Designing a minibinder against an acyl-CoA thioesterase

An exposed β-strand poses a double chemical problem. Its backbone needs hydrogen-bond partners once water is displaced, while the side chains around it mix polar and oily surfaces. Here such a strand belongs to an acyl-CoA thioesterase from a Betaproteobacteria bacterium, and the binder has 65 residues.

Target sequence: MNEPRCLAHVERIPIRWGDMDAMGHVNNTVYFRYMEQARISWFEKLVPEAEAWKHTGIVIVNAACHYKRPITYPGTVEVRLLVGGIGTSSVATFYELRVDADPEPWASGEAMVVFVSIATQRPMRIPDEMRARLANTSAP

Starting binder: SVTVIITPYPEYVNVLVDDGEGTIYAALISKKVYDEAVKGKTPEEALKAVLRIMKEQWEKYFFNN

Computed backbone of the complex, before any changes:
């Protein structure tokens, strides 16, 4: 089973001075918010129909962020979102956080996205049309 | 040192673990599963059980696909 990670979205986020803690570096929890913004922007482009989301939501059941270099203000974080395996109710997503023009990631991460029924809050099968769009994104 | 933040909700528990070695893990665990896993355990035993659940949850979704 070959599960290559395919680049699905790039989000550029200006670093705010207020993202930093007292030590002058972006607070480690803020990195998750950068990942979240990239993910939300990606899903909005993938499934722009507001009606499709009326009864279907997503939750993050697991996530991790791996910190390599401290990010500081000023600058721009380039979040590269990659799609991995697509399950019955889940999508594995992976993230590279790069700063300005540096080709080396300053952090990386992952998040397991699970589709849920808004009414029951339980995992649900990915709707067929959404699955088709996800599969097209993960193709080489 | 390891830092753990646990935020309970009616049906879920949000767990955040900073391993002190450059990684933060986060998970949303069923409240029922969390409560059963920590029942009757010391704090150290409960932490290990929660970490195991976080790993098993990732594997469940990743490998069953």
């Amino acid at each position: 089973m070959n599960e290559p990670r395919c680049l699905a979205h790039v989000e550029r986020i200006p670093i705010r001075w207020g993202d930093m803690d007292a030590m002058g570096h972006v607070n480690n929890t803020v990195y998750f918010r950068y990942m979240e913004q990239a993910r939300i922007s990606w899903f909005e482009k993938l499934v722009p129909e507001a009606e499709a989301w009326k009864h279907t939501g997503i939750v993050i059941v697991n996530a991790a962020c791996h910190y390599k270099r401290p990010i500081t203000y000023p600058g721009t974080v380039e979040v590269r979102l990659l799609v991995g395996g697509i399950g019955t109710s889940s999508v594995a997503t992976f993230y590279e956080l790069r700063v300005d023009a540096d080709p080396e990631p300053w952090a990386s991460g992952e998040a397991m996205v699970v589709f849920v029924s808004i009414a029951t809050q339980r995992p649900m099968r990915i709707p067929d049309e959404m699955r088709a769009r996800l599969a097209n994104t993960s193709a080489p | 040192s390891v830092t753990v933040i646990i935020t309970p909700y009616p049906e879920y528990v949000n767990v955040l673990v900073d391993d002190g070695e450059g990684t933060i893990y986060a998970a949303l665990i069923s409240k029922k599963v969390y409560d059963e896993a920590v029942k009757g355990k010391t704090p150290e035993e409960a932490l290990k059980a929660v970490l195991r659940i976080m790993k098993e949850q990732w594997e469940k979704y990743f490998f069953n696909n």

All structures and binding outcomes here are computed, not measured. The binder's third strand pairs with target Val61 to Tyr67, and its second helix and tail lie alongside. Each change is made to the best design so far and is kept only if it improves the prediction.

How should Phe62→Tyr rank against the starting binder? Prediction: Below it. In the binder's tail, Phe62 rests against target Ala92 and Met112, whereas tyrosine keeps only Met112, and binder Tyr61 stops packing against target Ser90. The added hydroxyl may suit this largely nonpolar patch poorly.

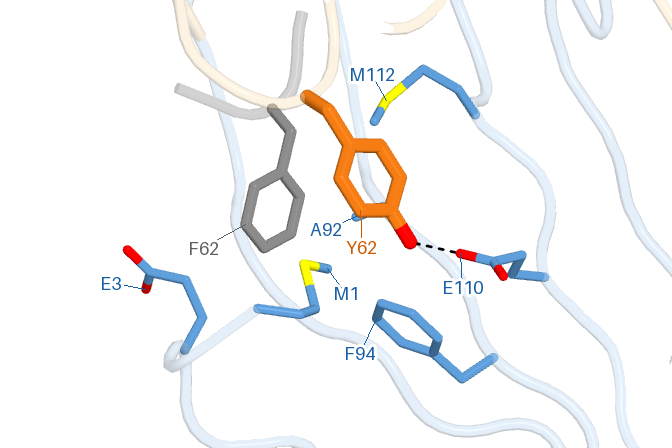
Phe62→Tyr, with the old side chain gray, the new one orange, and target residues including Ala92 and Met112 blue. In every panel, a dashed line is a polar contact in that particular model; the text goes by what most predictions agree on, which may be fewer bonds.

Does Trp58→Phe damage the interface? Prediction: Yes, binding likely suffers. From the binder's second helix, tryptophan spans target Asn62, Glu110, Ala111 and Met112. The smaller ring meets target Asn62, Ala63 and Ala64, and neighboring helix residues lose hydrogen bonds, suggesting that the larger ring helps seat the helix.

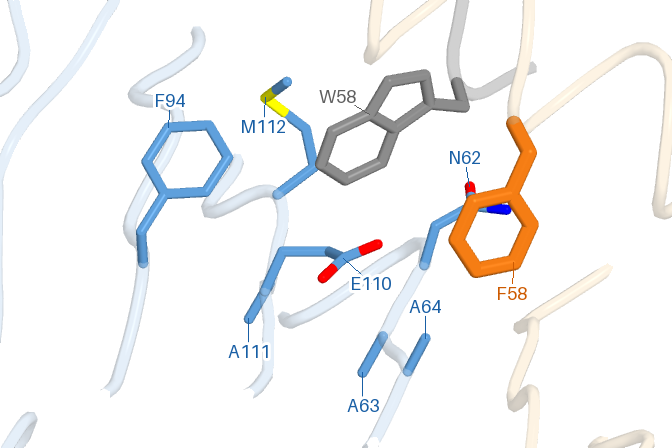
Trp58→Phe beside target Asn62, Ala64, Glu110 and Met112.

Say we put Ile24→Thr into the binder: gain, loss or no real change in binding? Prediction: No real change. This strand residue keeps its backbone bond to target Cys65 and its packing against Phe32 and Tyr67. A new hydrogen bond to target Tyr67 may offset lost contact with Asn28.

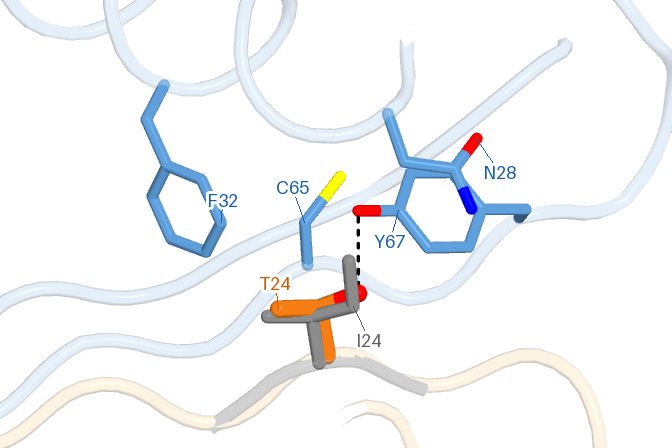
Ile24→Thr among target Asn28, Phe32, Cys65 and Tyr67.

Where does Phe62→Gly rank against the best design so far? Prediction: Level with it. Glycine leaves target Ala92 and only grazes Met112, but binder Phe63 now reaches target Phe94, perhaps compensating for the missing ring.

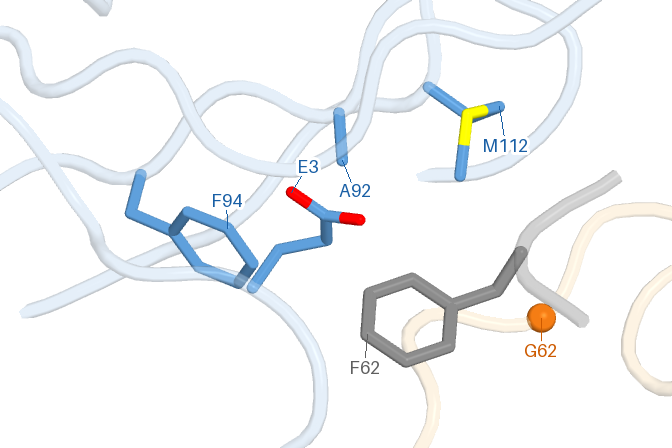
Phe62→Gly near target Ala92, Phe94 and Met112.

Would Ala27→Ile harm the interface? Prediction: Yes, binding probably weakens. Either side chain at this strand position only brushes target Val61 and Asn62. Nearby contacts are both gained and lost, and they do not clearly explain the result.

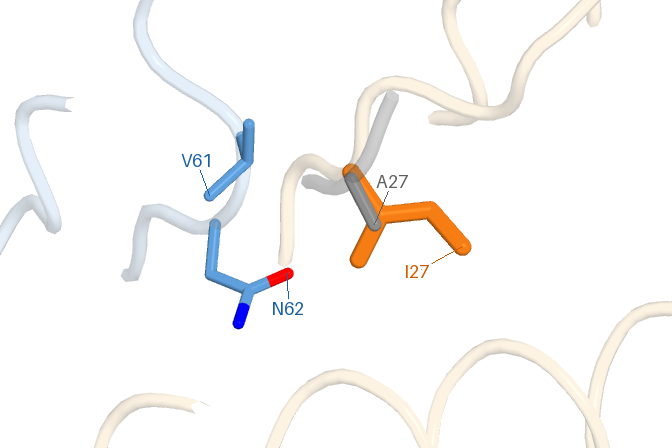
Ala27→Ile beside target Val61 and Asn62.

Suppose we introduce Ala27→Glu: gain, loss or no real change? Prediction: A large loss. Alanine sits lightly against target Val61 and Asn62, while the variant cannot be placed reliably on the target. A long, charged side chain may be hard to accommodate here.

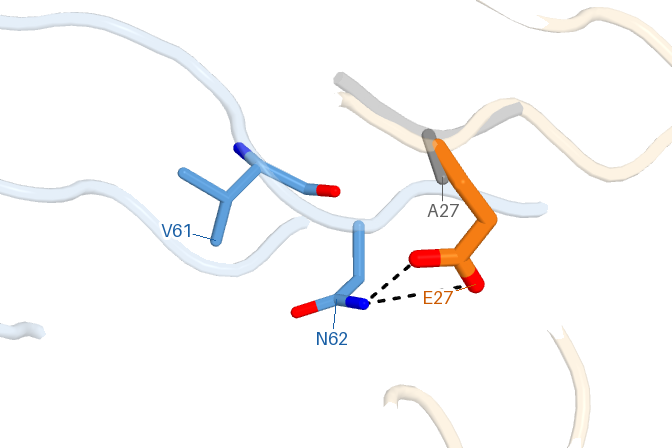
Ala27→Glu with target Val61 and Asn62.

How does Asn65→Gln compare with the best design so far? Prediction: About level. The binder's last residue still touches target Gly87 and adds hydrogen bonds to that residue's backbone and to target Ser90. Bonds at a chain end may do little more than replace bonds to water.

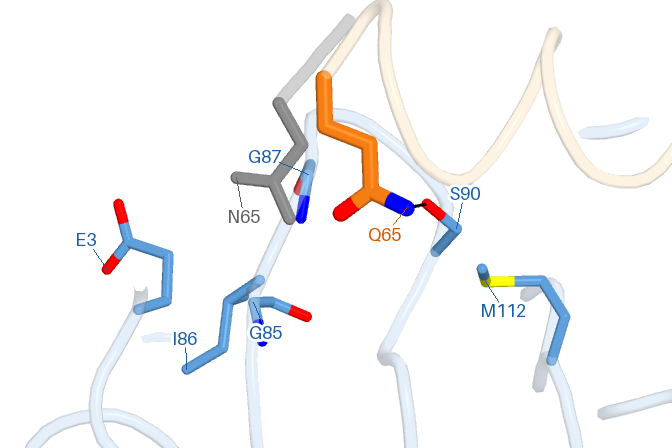
Asn65→Gln near target Gly87 and Ser90.

Does Ala27→Ser damage the interface? Prediction: No, it likely benefits binding. Serine hydrogen-bonds to target Asn62, which alanine scarcely reaches. Among other shifts, binder Trp58 trades target Ala111 for Ala63 and Ala64. A small polar group seems to fit where larger side chains do not, and Ser27 is carried forward.

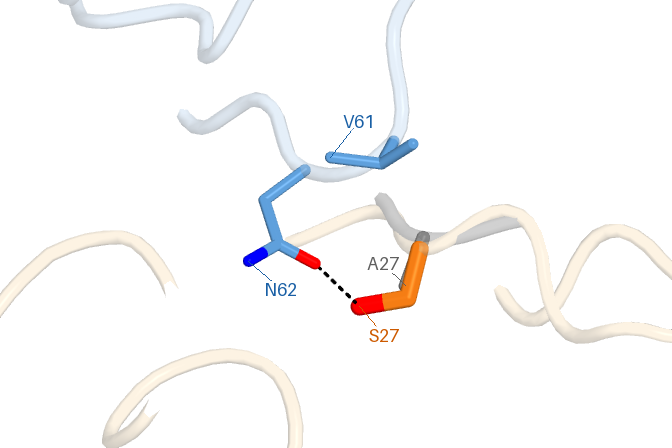
Ala27→Ser beside target Val61 and Asn62.

Say we add Thr23→Met: gain, loss or no real change? Prediction: Loss. On the binder's pairing strand, threonine both touches target His66 and hydrogen-bonds to it. Methionine retains only the packing, so the missing bond is a plausible cause.

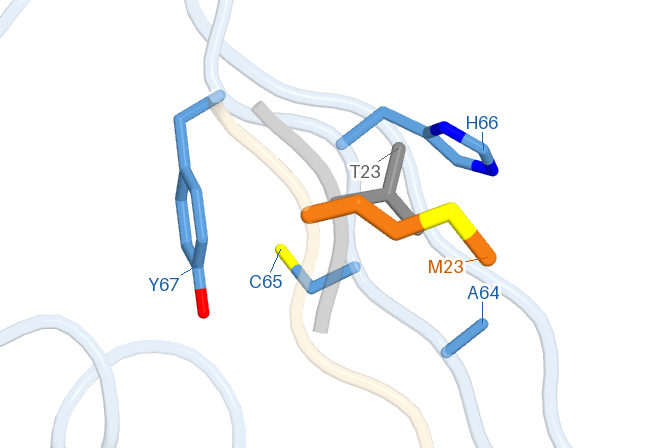
Thr23→Met near target Cys65, His66 and Tyr67.

Where should Thr23→Phe rank against the best design so far? Prediction: Far below it. The ring also lies against target His66 without the hydrogen bond, and new contacts from binder Leu16 and Asp18 do not make up the difference. Its rigid bulk may add to the cost.

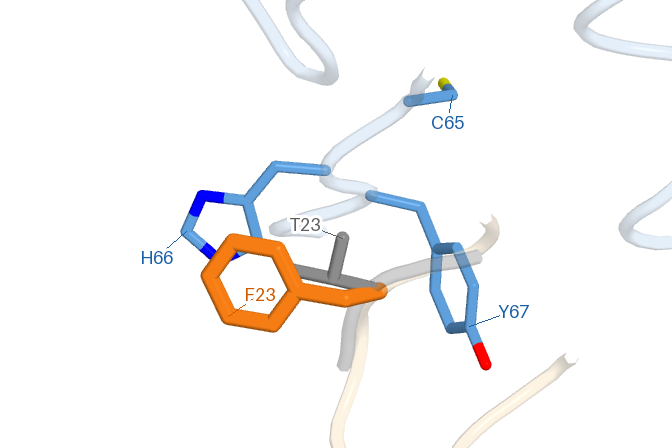
Thr23→Phe beside target His66 and Tyr67.

Would Tyr25→Asp hurt the interface? Prediction: Yes, binding likely suffers greatly. Tyrosine on the binder's strand covers target Ala64, and with aspartate no dependable bound arrangement emerges. A short, charged group is probably a poor cover for that methyl group.

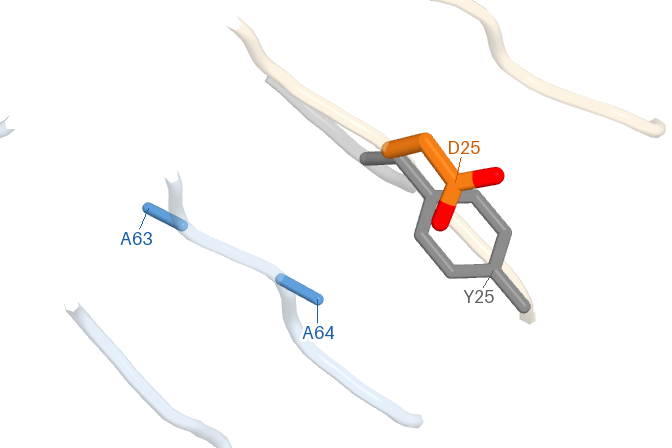
Tyr25→Asp, laid onto the earlier design's pose, by target Ala63 and Ala64.

With Gly22→Phe, should we expect gain, loss or no real change? Prediction: A large loss. In the loop before the binder's pairing strand, glycine makes a backbone hydrogen bond with target Tyr67. The variant's placement is uncertain, possibly because this turn needs backbone angles that glycine adopts most easily.

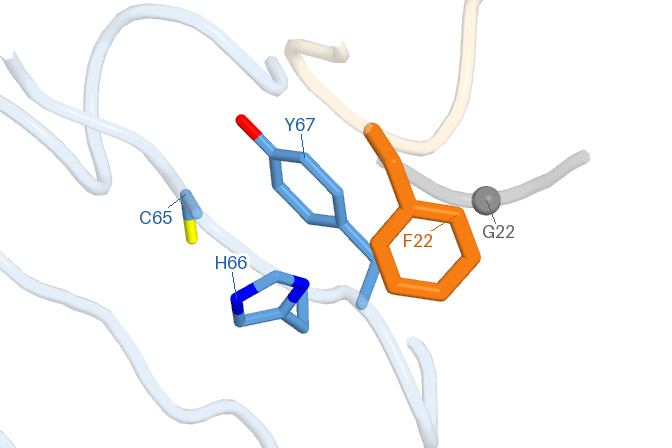
Gly22→Phe, overlaid on the earlier design's pose, near target His66 and Tyr67.

How should Gly22→Pro rank against the best design so far? Prediction: Far below it. The backbone bond with target Tyr67 survives, so the contacts do not account for the drop. Proline's restricted backbone may strain the same turn.

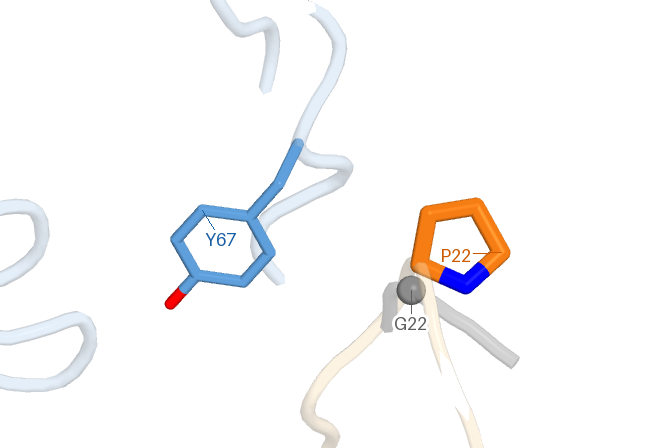
Gly22→Pro beside target Tyr67.

Does Tyr25→Ile damage the interface? Prediction: Yes, binding likely suffers. Isoleucine only skims target Ala63 and Ala64, and binder Thr23 stops packing against target His66. Although isoleucine generally suits strands, it apparently cannot replace the ring's broad face over target Ala64.

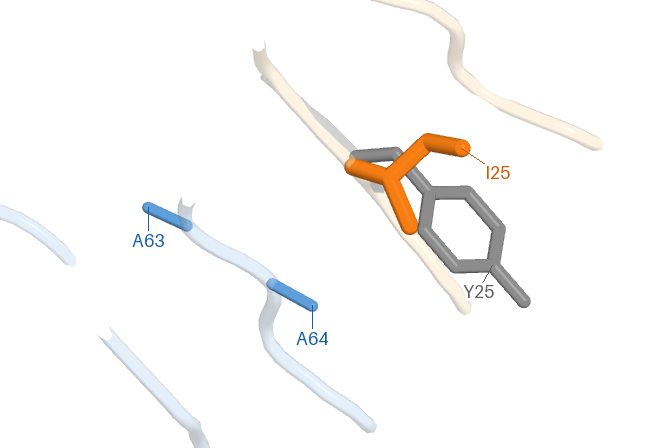
Tyr25→Ile by target Ala63 and Ala64.

Suppose we make Trp58→Gly: gain, loss or no real change? Prediction: A large loss. Tryptophan at this stage covers target Asn62, Ala63, Ala64 and Glu110, while glycine hardly reaches even Asn62. Binder Gln57 also loses its backbone bond to target Asn62. Removing the ring probably leaves a gap, and glycine may loosen the helix.

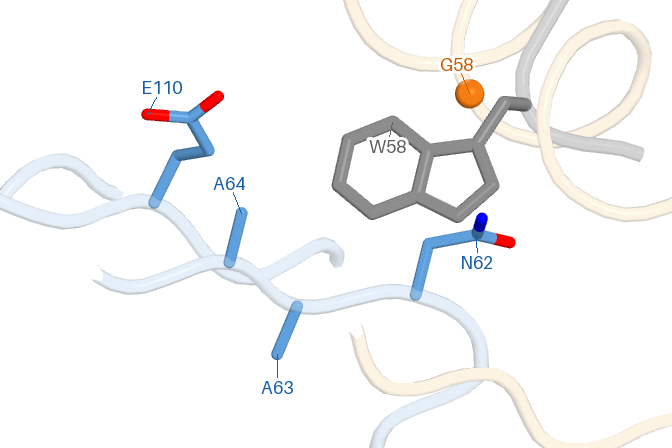
Trp58→Gly among target Asn62, Ala63, Ala64 and Glu110.

Where does Ala26→Ile rank against the best design so far? Prediction: Above it. The strand's backbone bond to target Ala63 remains, and the longer side chain reaches Phe32 on a target helix. This added nonpolar contact likely explains the gain, and Ile26 is kept alongside Ser27.

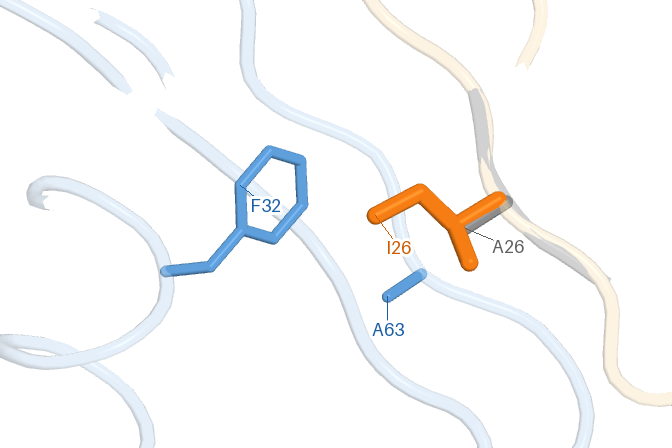
Ala26→Ile with target Phe32 and Ala63.

Would Ile26→Glu harm the interface? Prediction: Yes, binding likely falls sharply. Glutamate preserves the backbone bond to target Ala63 but gives up the contact with Phe32. A carboxylate is presumably costly to bury beside that ring.

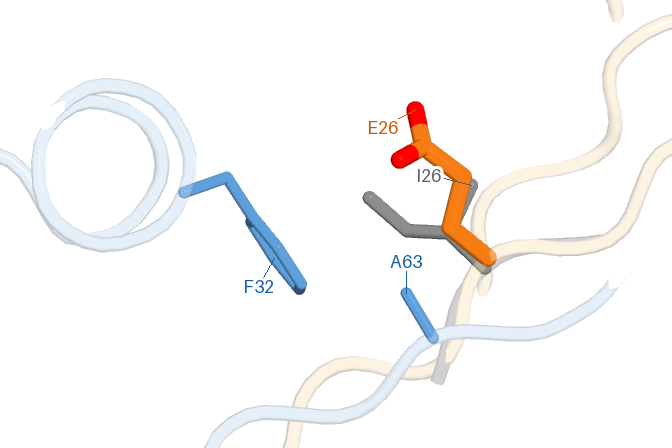
Ile26→Glu beside target Phe32 and Ala63.

Say we introduce Phe62→Val: gain, loss or no real change? Prediction: Gain. Binder Phe62 by now contacts target Asn62, Phe94, Glu110, Ala111 and Met112, whereas valine only grazes Met112. However, binder Phe63 settles onto target Phe94 and Glu110, and binder Trp58 exchanges contact with target Glu110 for a hydrogen bond to Asn62. The benefit seems indirect: valine may make room for its neighbors while holding the tail more firmly than glycine does in the earlier design. Val62 is kept.

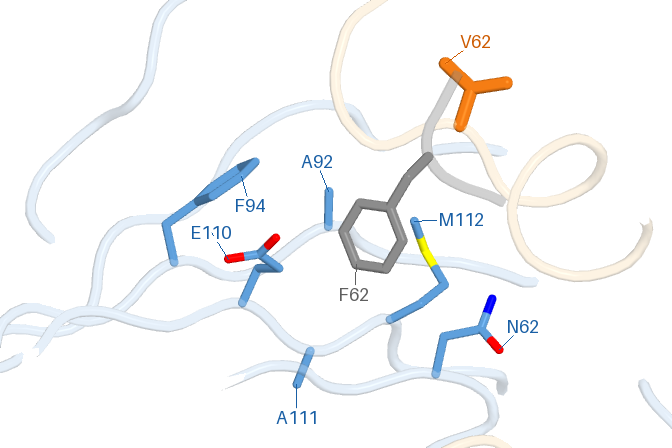
Phe62→Val among target Asn62, Phe94, Glu110 and Met112.

The best design overall carries Ala26→Ile + Ala27→Ser + Phe62→Val. It is predicted to bind far better than the starting binder, and its interface is modeled with confidence.

Final binder: SVTVIITPYPEYVNVLVDDGEGTIYISLISKKVYDEAVKGKTPEEALKAVLRIMKEQWEKYVFNN

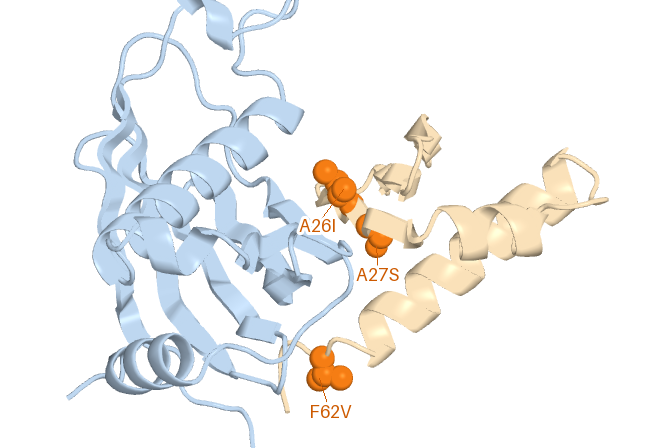
The final complex, with the target pale blue, the binder pale orange, and binder Ile26, Ser27 and Val62 as orange spheres.

The predictions favor a binder whose residues 22 to 28 pair backbone to backbone with target Val61 to Tyr67. Along the binder, they favor glycine at 22, threonine at 23 to bond with target His66, and tyrosine at 25 over target Ala64. Position 26 does best with a nonpolar side chain that reaches target Phe32, and 27 with a small hydroxyl for target Asn62. Position 24 accepts isoleucine or threonine.

Beyond the strand, they favor tryptophan at binder position 58 and valine at 62, with binder Tyr61 and Phe63 covering the patch around target Met112. Extra hydrogen bonds at the binder's end bring no clear predicted gain. The choices to avoid in the binder are acidic side chains at 25 to 27, bulky ones at 23 or 27, phenylalanine or proline at 22, smaller residues at 25 or 58, and tyrosine at 62.